Substitutions in a minibinder against an ArsR/SmtB family transcription factor

The target was a metalloregulator ArsR/SmtB family transcription factor from Gammaproteobacteria.

Target sequence: MFDPILLYKALSEQTRLKSLLLMQKQGELCVCDLMEALNLSQPKVSRHLAELRKHGLVLDERRGKWVYYRINPALPAWVKQVLEITLDHNWSLVEHELQIIKGKSCSNEVNK

Starting binder, the first reference: GKISEEEVKEIIREILEESREELKKILGLDEDELADKMWEVVKKRLPKEASEFSSFIIYYLFADLFPEYLEKLRAEN

The two are predicted to dock like this:
Amino acid sequence: MFDPILLYKALSEQTRLKSLLLMQKQGELCVCDLMEALNLSQPKVSRHLAELRKHGLVLDERRGKWVYYRINPALPAWVKQVLEITLDHNWSLVEHELQIIKGKSCSNEVNK
Amino acid sequence: GKISEEEVKEIIREILEESREELKKILGLDEDELADKMWEVVKKRLPKEASEFSSFIIYYLFADLFPEYLEKLRAEN
């Protein structure tokens, strides 16, 4: 099944934790949404998203010029519950970031 | 001309390898900063044909290569 040590190692880094919680709330996010919300460069965000994808925590999807990320729906229920409970009891970790994301998607013609 | 994503990945690999000595000098940075610096090296050297892809796609391709190449550099050092 999914290795708990791997899960908790992934969650112990701020960018990865916040990215997962934001995806948990929003369903899916473009890399540009995460950059803006987290105030991080694309290389930094993309590195952490690649780590999450490598371990099966997120899936990506190419849509035109954009890459979208979402929590892997095939994850065991207990893993999804850890993310859900973490968000529910630690909303303040991402409350500001959620407000930044709320009004925008990078699905439209945002350039490099 | 038009290039494929696989060709872009191969070019990125070549750029990283050609810049090996420069990159070894910055291995002491944390991995977030190292990702920024390695991208700066790649960005300066990408051919104009790569501009057919958005920066988001280029970073996506680079991010796939980053851990593999970082491991290689650390093994040589």

Nothing was measured: all structures and outcomes described here were computed predictions.

Candidate 1. E31A and D32T removed two carboxylates from binder helix 2. Both had formed salt bridges with target R47, and D32 also touched K44, hydrogen-bonded to H48 and lay near the like-charged E13. Relative to the reference, the pair was predicted to bind worse and was dropped. The binder could not be placed reliably, perhaps because this basic patch needed an acidic partner.

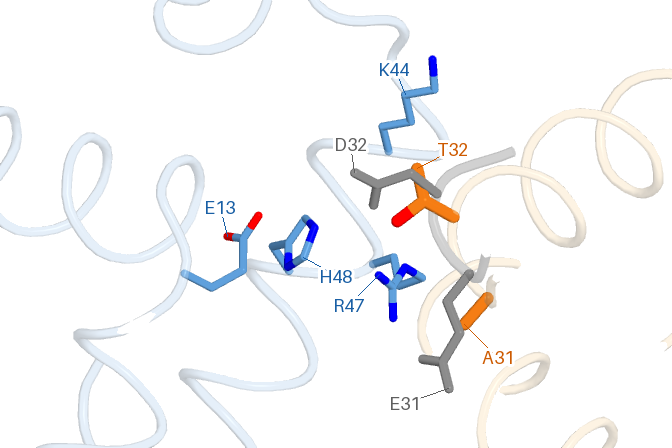
E31A and D32T laid onto the reference pose, with old side chains gray, new ones orange and target E13, K44, R47 and H48 blue. In every panel, a dashed line is a polar contact in that particular model; the discussion ignores those that don't recur across predictions.

Candidate 2. S51T altered a helix 3 residue with no lasting target contact, while F66Y added a hydroxyl to a helix 4 ring resting on target R47. Checked in silico, the pair looked like a downgrade and was set aside. Its placement was uncertain, and neither substitution could be singled out.

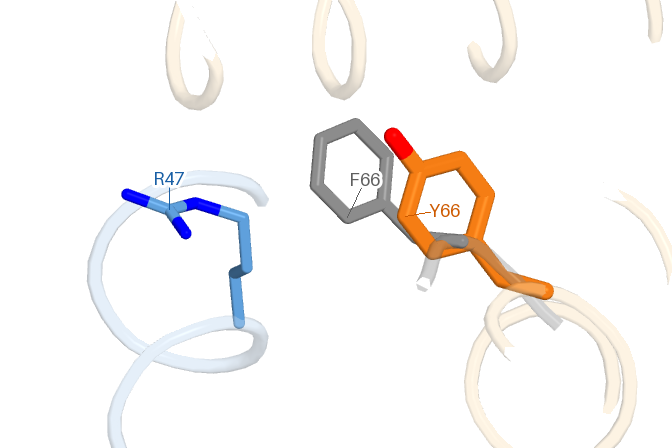
Binder F66Y beside target R47.

Candidate 3. I57Q replaced a helix 4 isoleucine lying against target R62 and K65. Given this substitution, the model expected diminished binding, so I57 stayed. No dependable arrangement emerged. A polar amide may have suited the hydrocarbon stems of arginine and lysine less well.

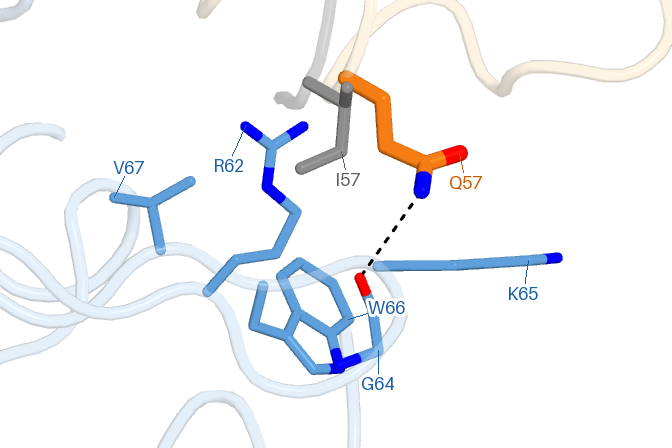
Binder I57Q near target R62, K65, W66 and V67.

Candidate 4. D36E lengthened a helix 2 acid that hydrogen-bonded to target S41 and formed a salt bridge with K44. The predicted interface became neither clearly stronger nor weaker, and the reference stood. E36 kept the hydrogen bond and touched P43 and K44, but both it and binder E33 lost their K44 salt bridges. New contacts from binder Y59 to target P43 and S46 may have compensated.

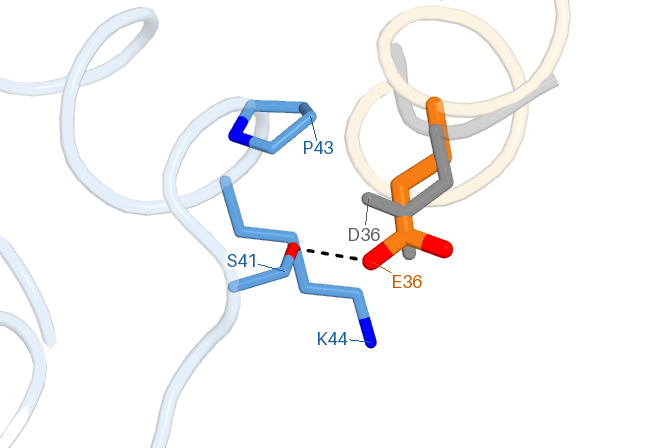
Binder D36E with target S41, P43 and K44.

Candidate 5. E31W replaced an acid paired with target R47, and S54Q lengthened a loop serine hydrogen-bonded to the backbone of target K65. Modelled binding was worse than for the reference, and neither was kept. With no trustworthy complex, contacts could not explain the loss.

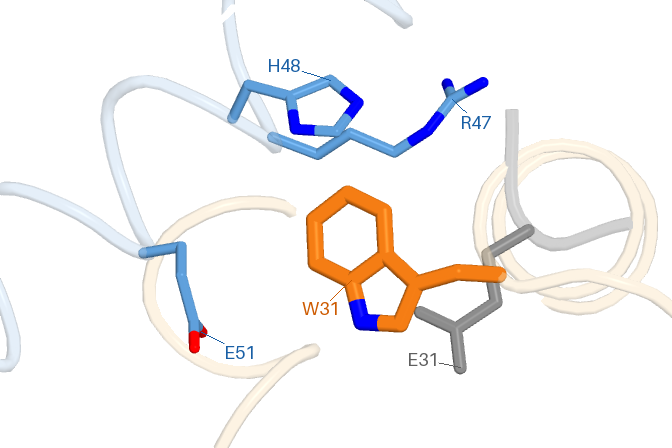
Binder E31W near target R47, H48 and E51.

Candidate 6. E31W was next made alone, again removing a salt bridge to target R47. In silico it looked like a downgrade and was discarded. The binding geometry remained unresolved. Tryptophan was thus unfavorable even without S54Q, possibly through its bulk, the lost charge or both.

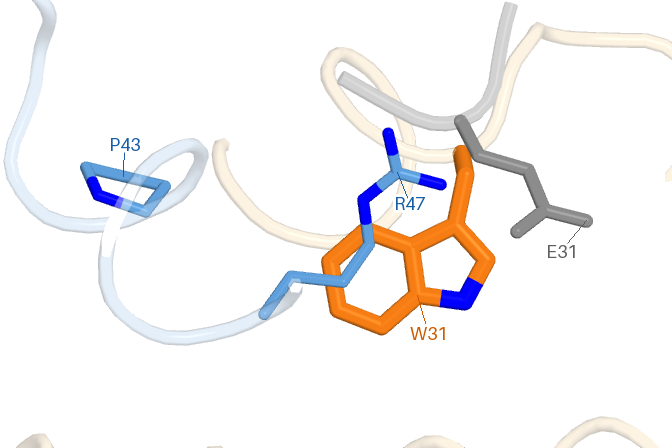
Binder E31W beside target P43 and R47.

Candidate 7. A63L enlarged a helix 4 alanine seated against target S46. The model expected reduced binding, and alanine was retained. The binder found no well-defined position, suggesting too little room for a branched side chain.

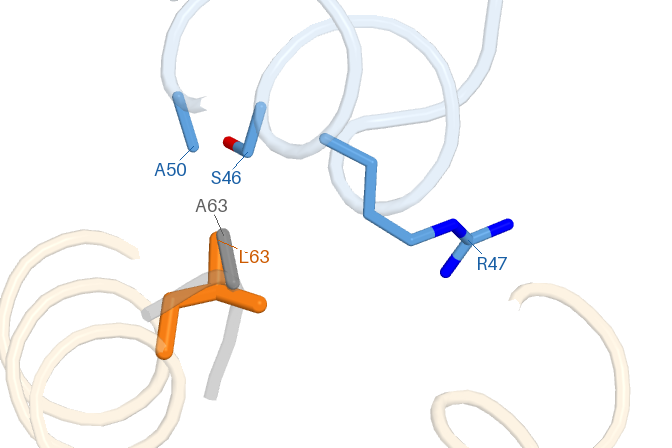
Binder A63L facing target S46, R47 and A50.

Candidate 8. A63K exchanged the same methyl group beside target S46 for a long, positively charged chain. The interface was predicted to weaken, leaving the reference unchanged. Placement was again uncertain. Crowding would account for both leucine and lysine, and nearby target arginines may also have repelled the latter.

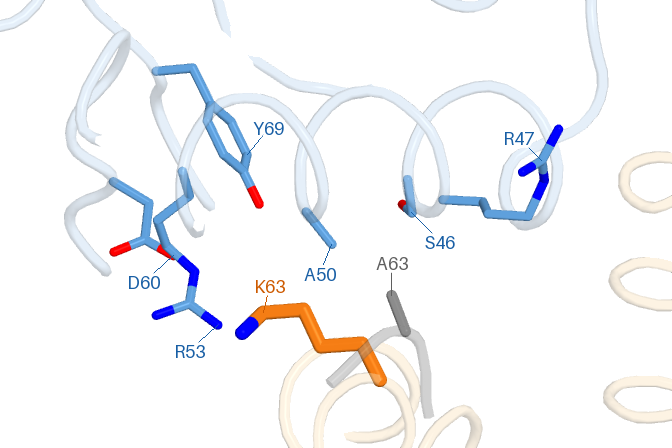
Binder A63K near target S46, R47, A50 and R53.

Candidate 9. Y59F removed the hydroxyl from a helix 4 ring lying on target Q42 and P43. This candidate was predicted to bind better than the reference and replaced it. F59 kept both contacts, although binder F56 lost a backbone hydrogen bond to Q42. The ring plausibly supplied the useful packing, while the hydroxyl had been costly to shield from water.

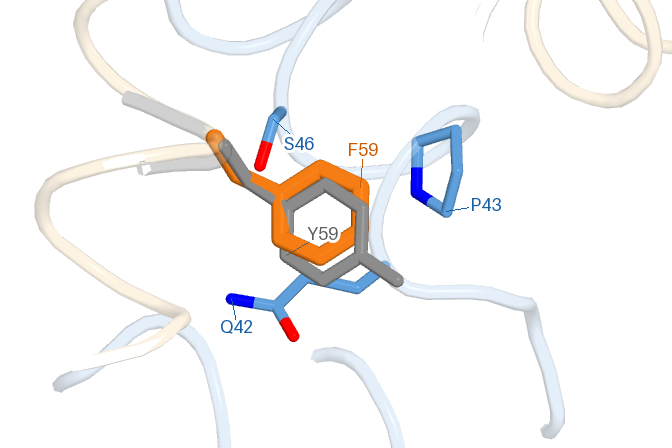
Binder Y59F with target Q42, P43 and S46.

Candidate 10. I12V shortened a helix 1 residue without steady target contact, and F62V replaced a helix 4 ring that only grazed target P43. The computed result looked like an upgrade, and both were carried forward. Neither valine engaged the target. Binder F56 reached M35 and regained its backbone bond to Q42, while binder E31 traded its salt bridge and backbone bond with R47 for packing. The benefit may have come from a shift in how the helices sat.

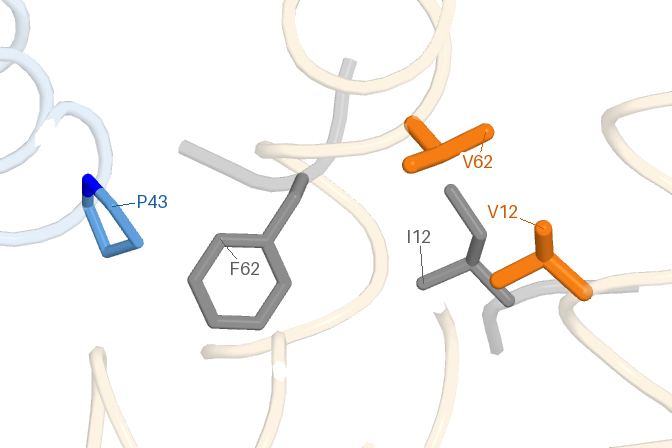
Binder F62V and I12V, with target P43.

Candidate 11. N77Q lengthened the binder's last residue, which had no persistent target contact. The model expected improved binding, and this became the reference. Q77 also stayed clear of the target. Binder A35 gained contact with R47, the backbone bond to Q42 passed from binder F56 to S55, and F56 left M35. These remote changes offered no clear explanation.

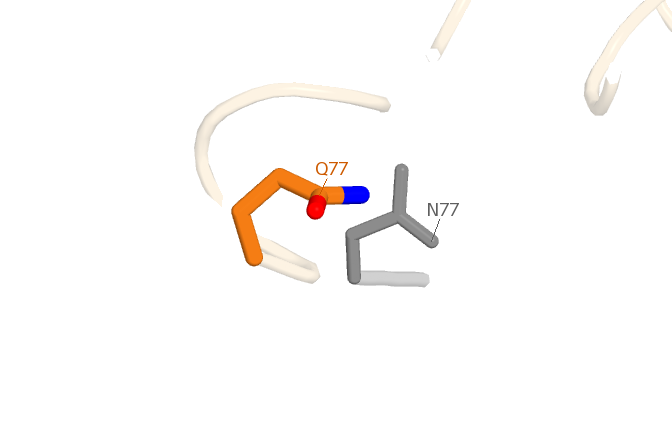
Binder N77Q, with no target residue near enough to draw.

Candidate 12. E31Y replaced the acid resting on target R47, and F59Q replaced the ring covering target Q42, P43 and S46. Under these substitutions the modelled interface became weaker, and both were dropped. Y31 touched R47 and H48, while Q59 hydrogen-bonded to Q42 but left S46. Binder D32 and E33 lost their salt bridges. Poorer charge pairing, loss of the ring at 59, or both may have outweighed the new contacts.

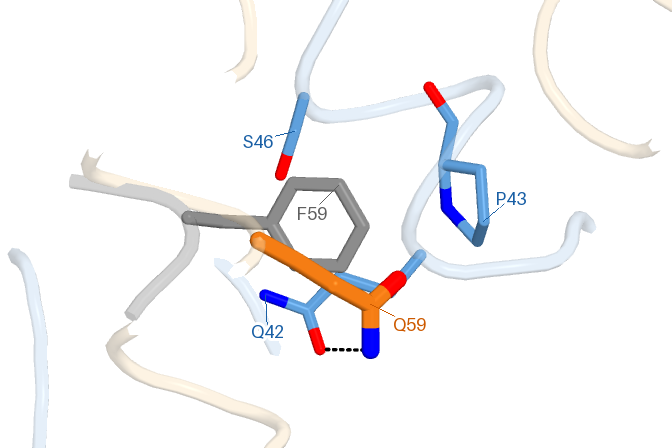
Binder F59Q with target Q42, P43 and S46.

Candidate 13. G28N changed a loop glycine with no regular target partner, and A63G removed a methyl group that by now only brushed target A50 and R53. Predicted to bind better than the reference, the pair was adopted. Neither new residue held a target contact, but binder F56 returned to M35. A closer fit at 63 would agree with the leucine and lysine results, although G28N could also have been responsible.

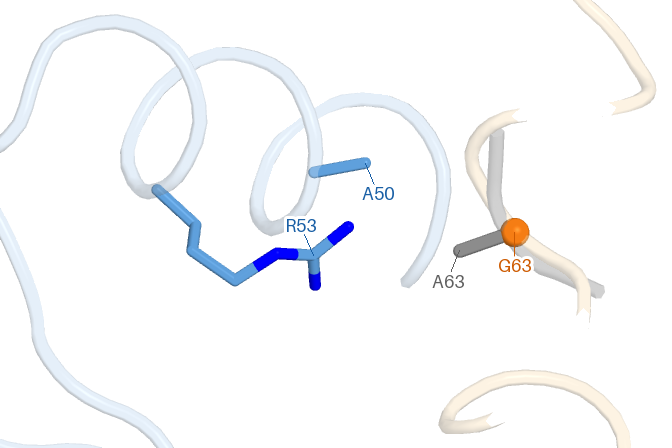
Binder A63G opposite target A50 and R53.

Candidate 14. F59A removed the ring from target Q42, P43 and S46, while Q77N restored the original residue at the non-contacting terminus. In silico this looked like a downgrade, and the reference stood. A59 reached only Q42. Lost packing was a likely cause, but the candidate also undid a previously favorable substitution.

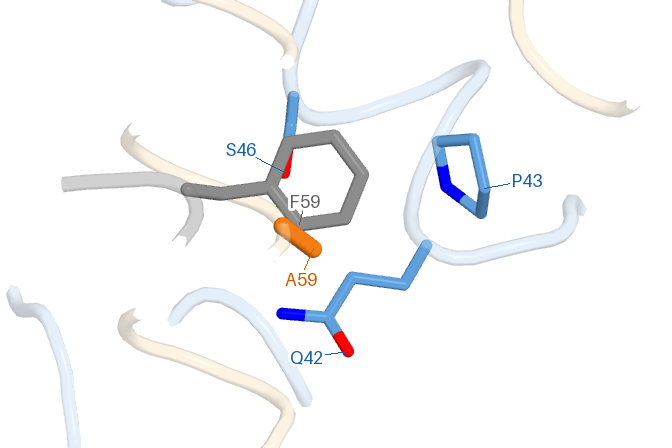
Binder F59A with target Q42, P43 and S46.

Candidate 15. D36V replaced the acid bonded to target S41 and K44, and S55Q lengthened a helix 4 serine that held target Q42 through backbone and side-chain hydrogen bonds. The model expected greatly diminished binding, and neither was kept. V36 lay against P43 and K44 without either polar interaction, and Q55 still bonded to Q42 but lost the backbone link. Since the tolerated D36E had preserved the S41 bond, its loss may have mattered, though valine was never tried alone.

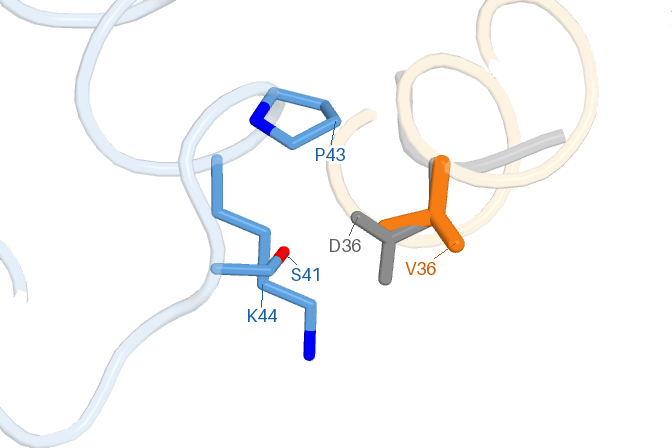
Binder D36V with target S41, P43 and K44.

Candidate 16. In helix 4, F56T replaced a ring nestled among target V31, C32, M35, Q42 and W66, and D64N neutralized an acid paired with target R53. The predicted interface was about as strong as before, so the reference stayed. T56 touched V67 and formed backbone and side-chain hydrogen bonds with Q42, while N64 only skimmed the target. Binder S54 and S55 each lost a hydrogen bond. The new bonds to Q42 may have offset these losses.

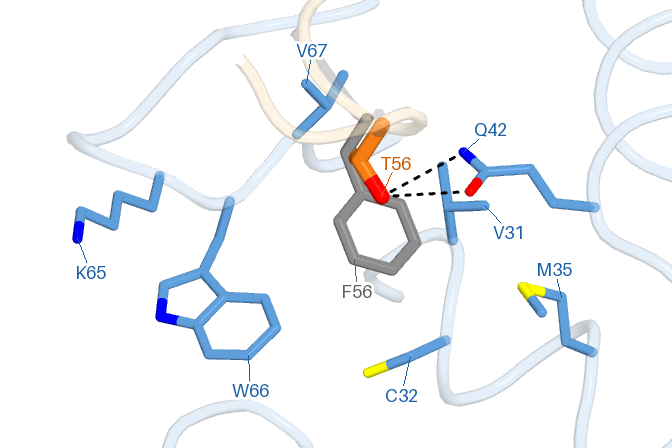
Binder F56T among target V31, C32, M35, Q42, W66 and V67.

The best design overall was candidate 13, carrying I12V, G28N, Y59F, F62V, A63G and N77Q. Its interface was modelled with confidence, and it was predicted to bind far better than the start.

Final sequence: GKISEEEVKEIVREILEESREELKKILNLDEDELADKMWEVVKKRLPKEASEFSSFIIFYLVGDLFPEYLEKLRAEQ

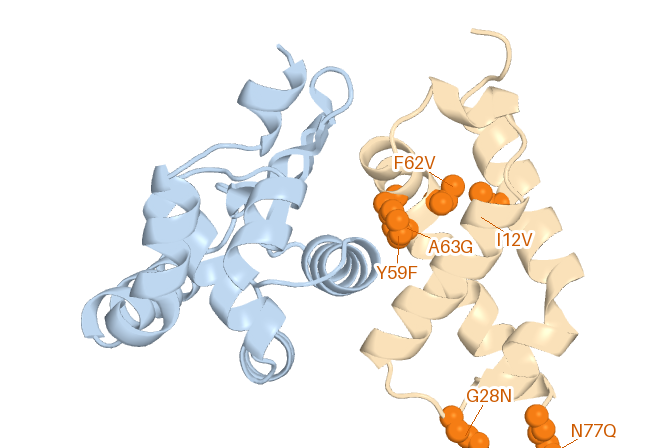
The final complex, with the target pale blue, the binder pale orange and side chains that differ from the start as orange spheres.

Against this target, the predictions favored an acidic face on binder helix 2, with E31, D32 and E33 meeting the target's K44, R47 and H48 patch. Position 36 suited an acid able to hydrogen-bond to target S41, either aspartate or glutamate. On helix 4, they favored a hydrophobic residue at 57 against target R62 and K65, phenylalanine at 59 over Q42, P43 and S46, and very little bulk at 63. Hydrogen bonds to target Q42 from binder 55 or 56 recurred, whereas the F56 ring and D64 charge could be replaced together. Binder W39 on target P43, and Y60 on target D60, R62 and V67, also formed part of the interface but were never varied.

The clearest things to avoid were tryptophan at 31, glutamine at 57, and leucine or lysine at 63. On paired evidence only, the predictions also disfavored removing the acids at 31 and 32, losing the ring at 59 and, most strongly, combining valine at 36 with glutamine at 55.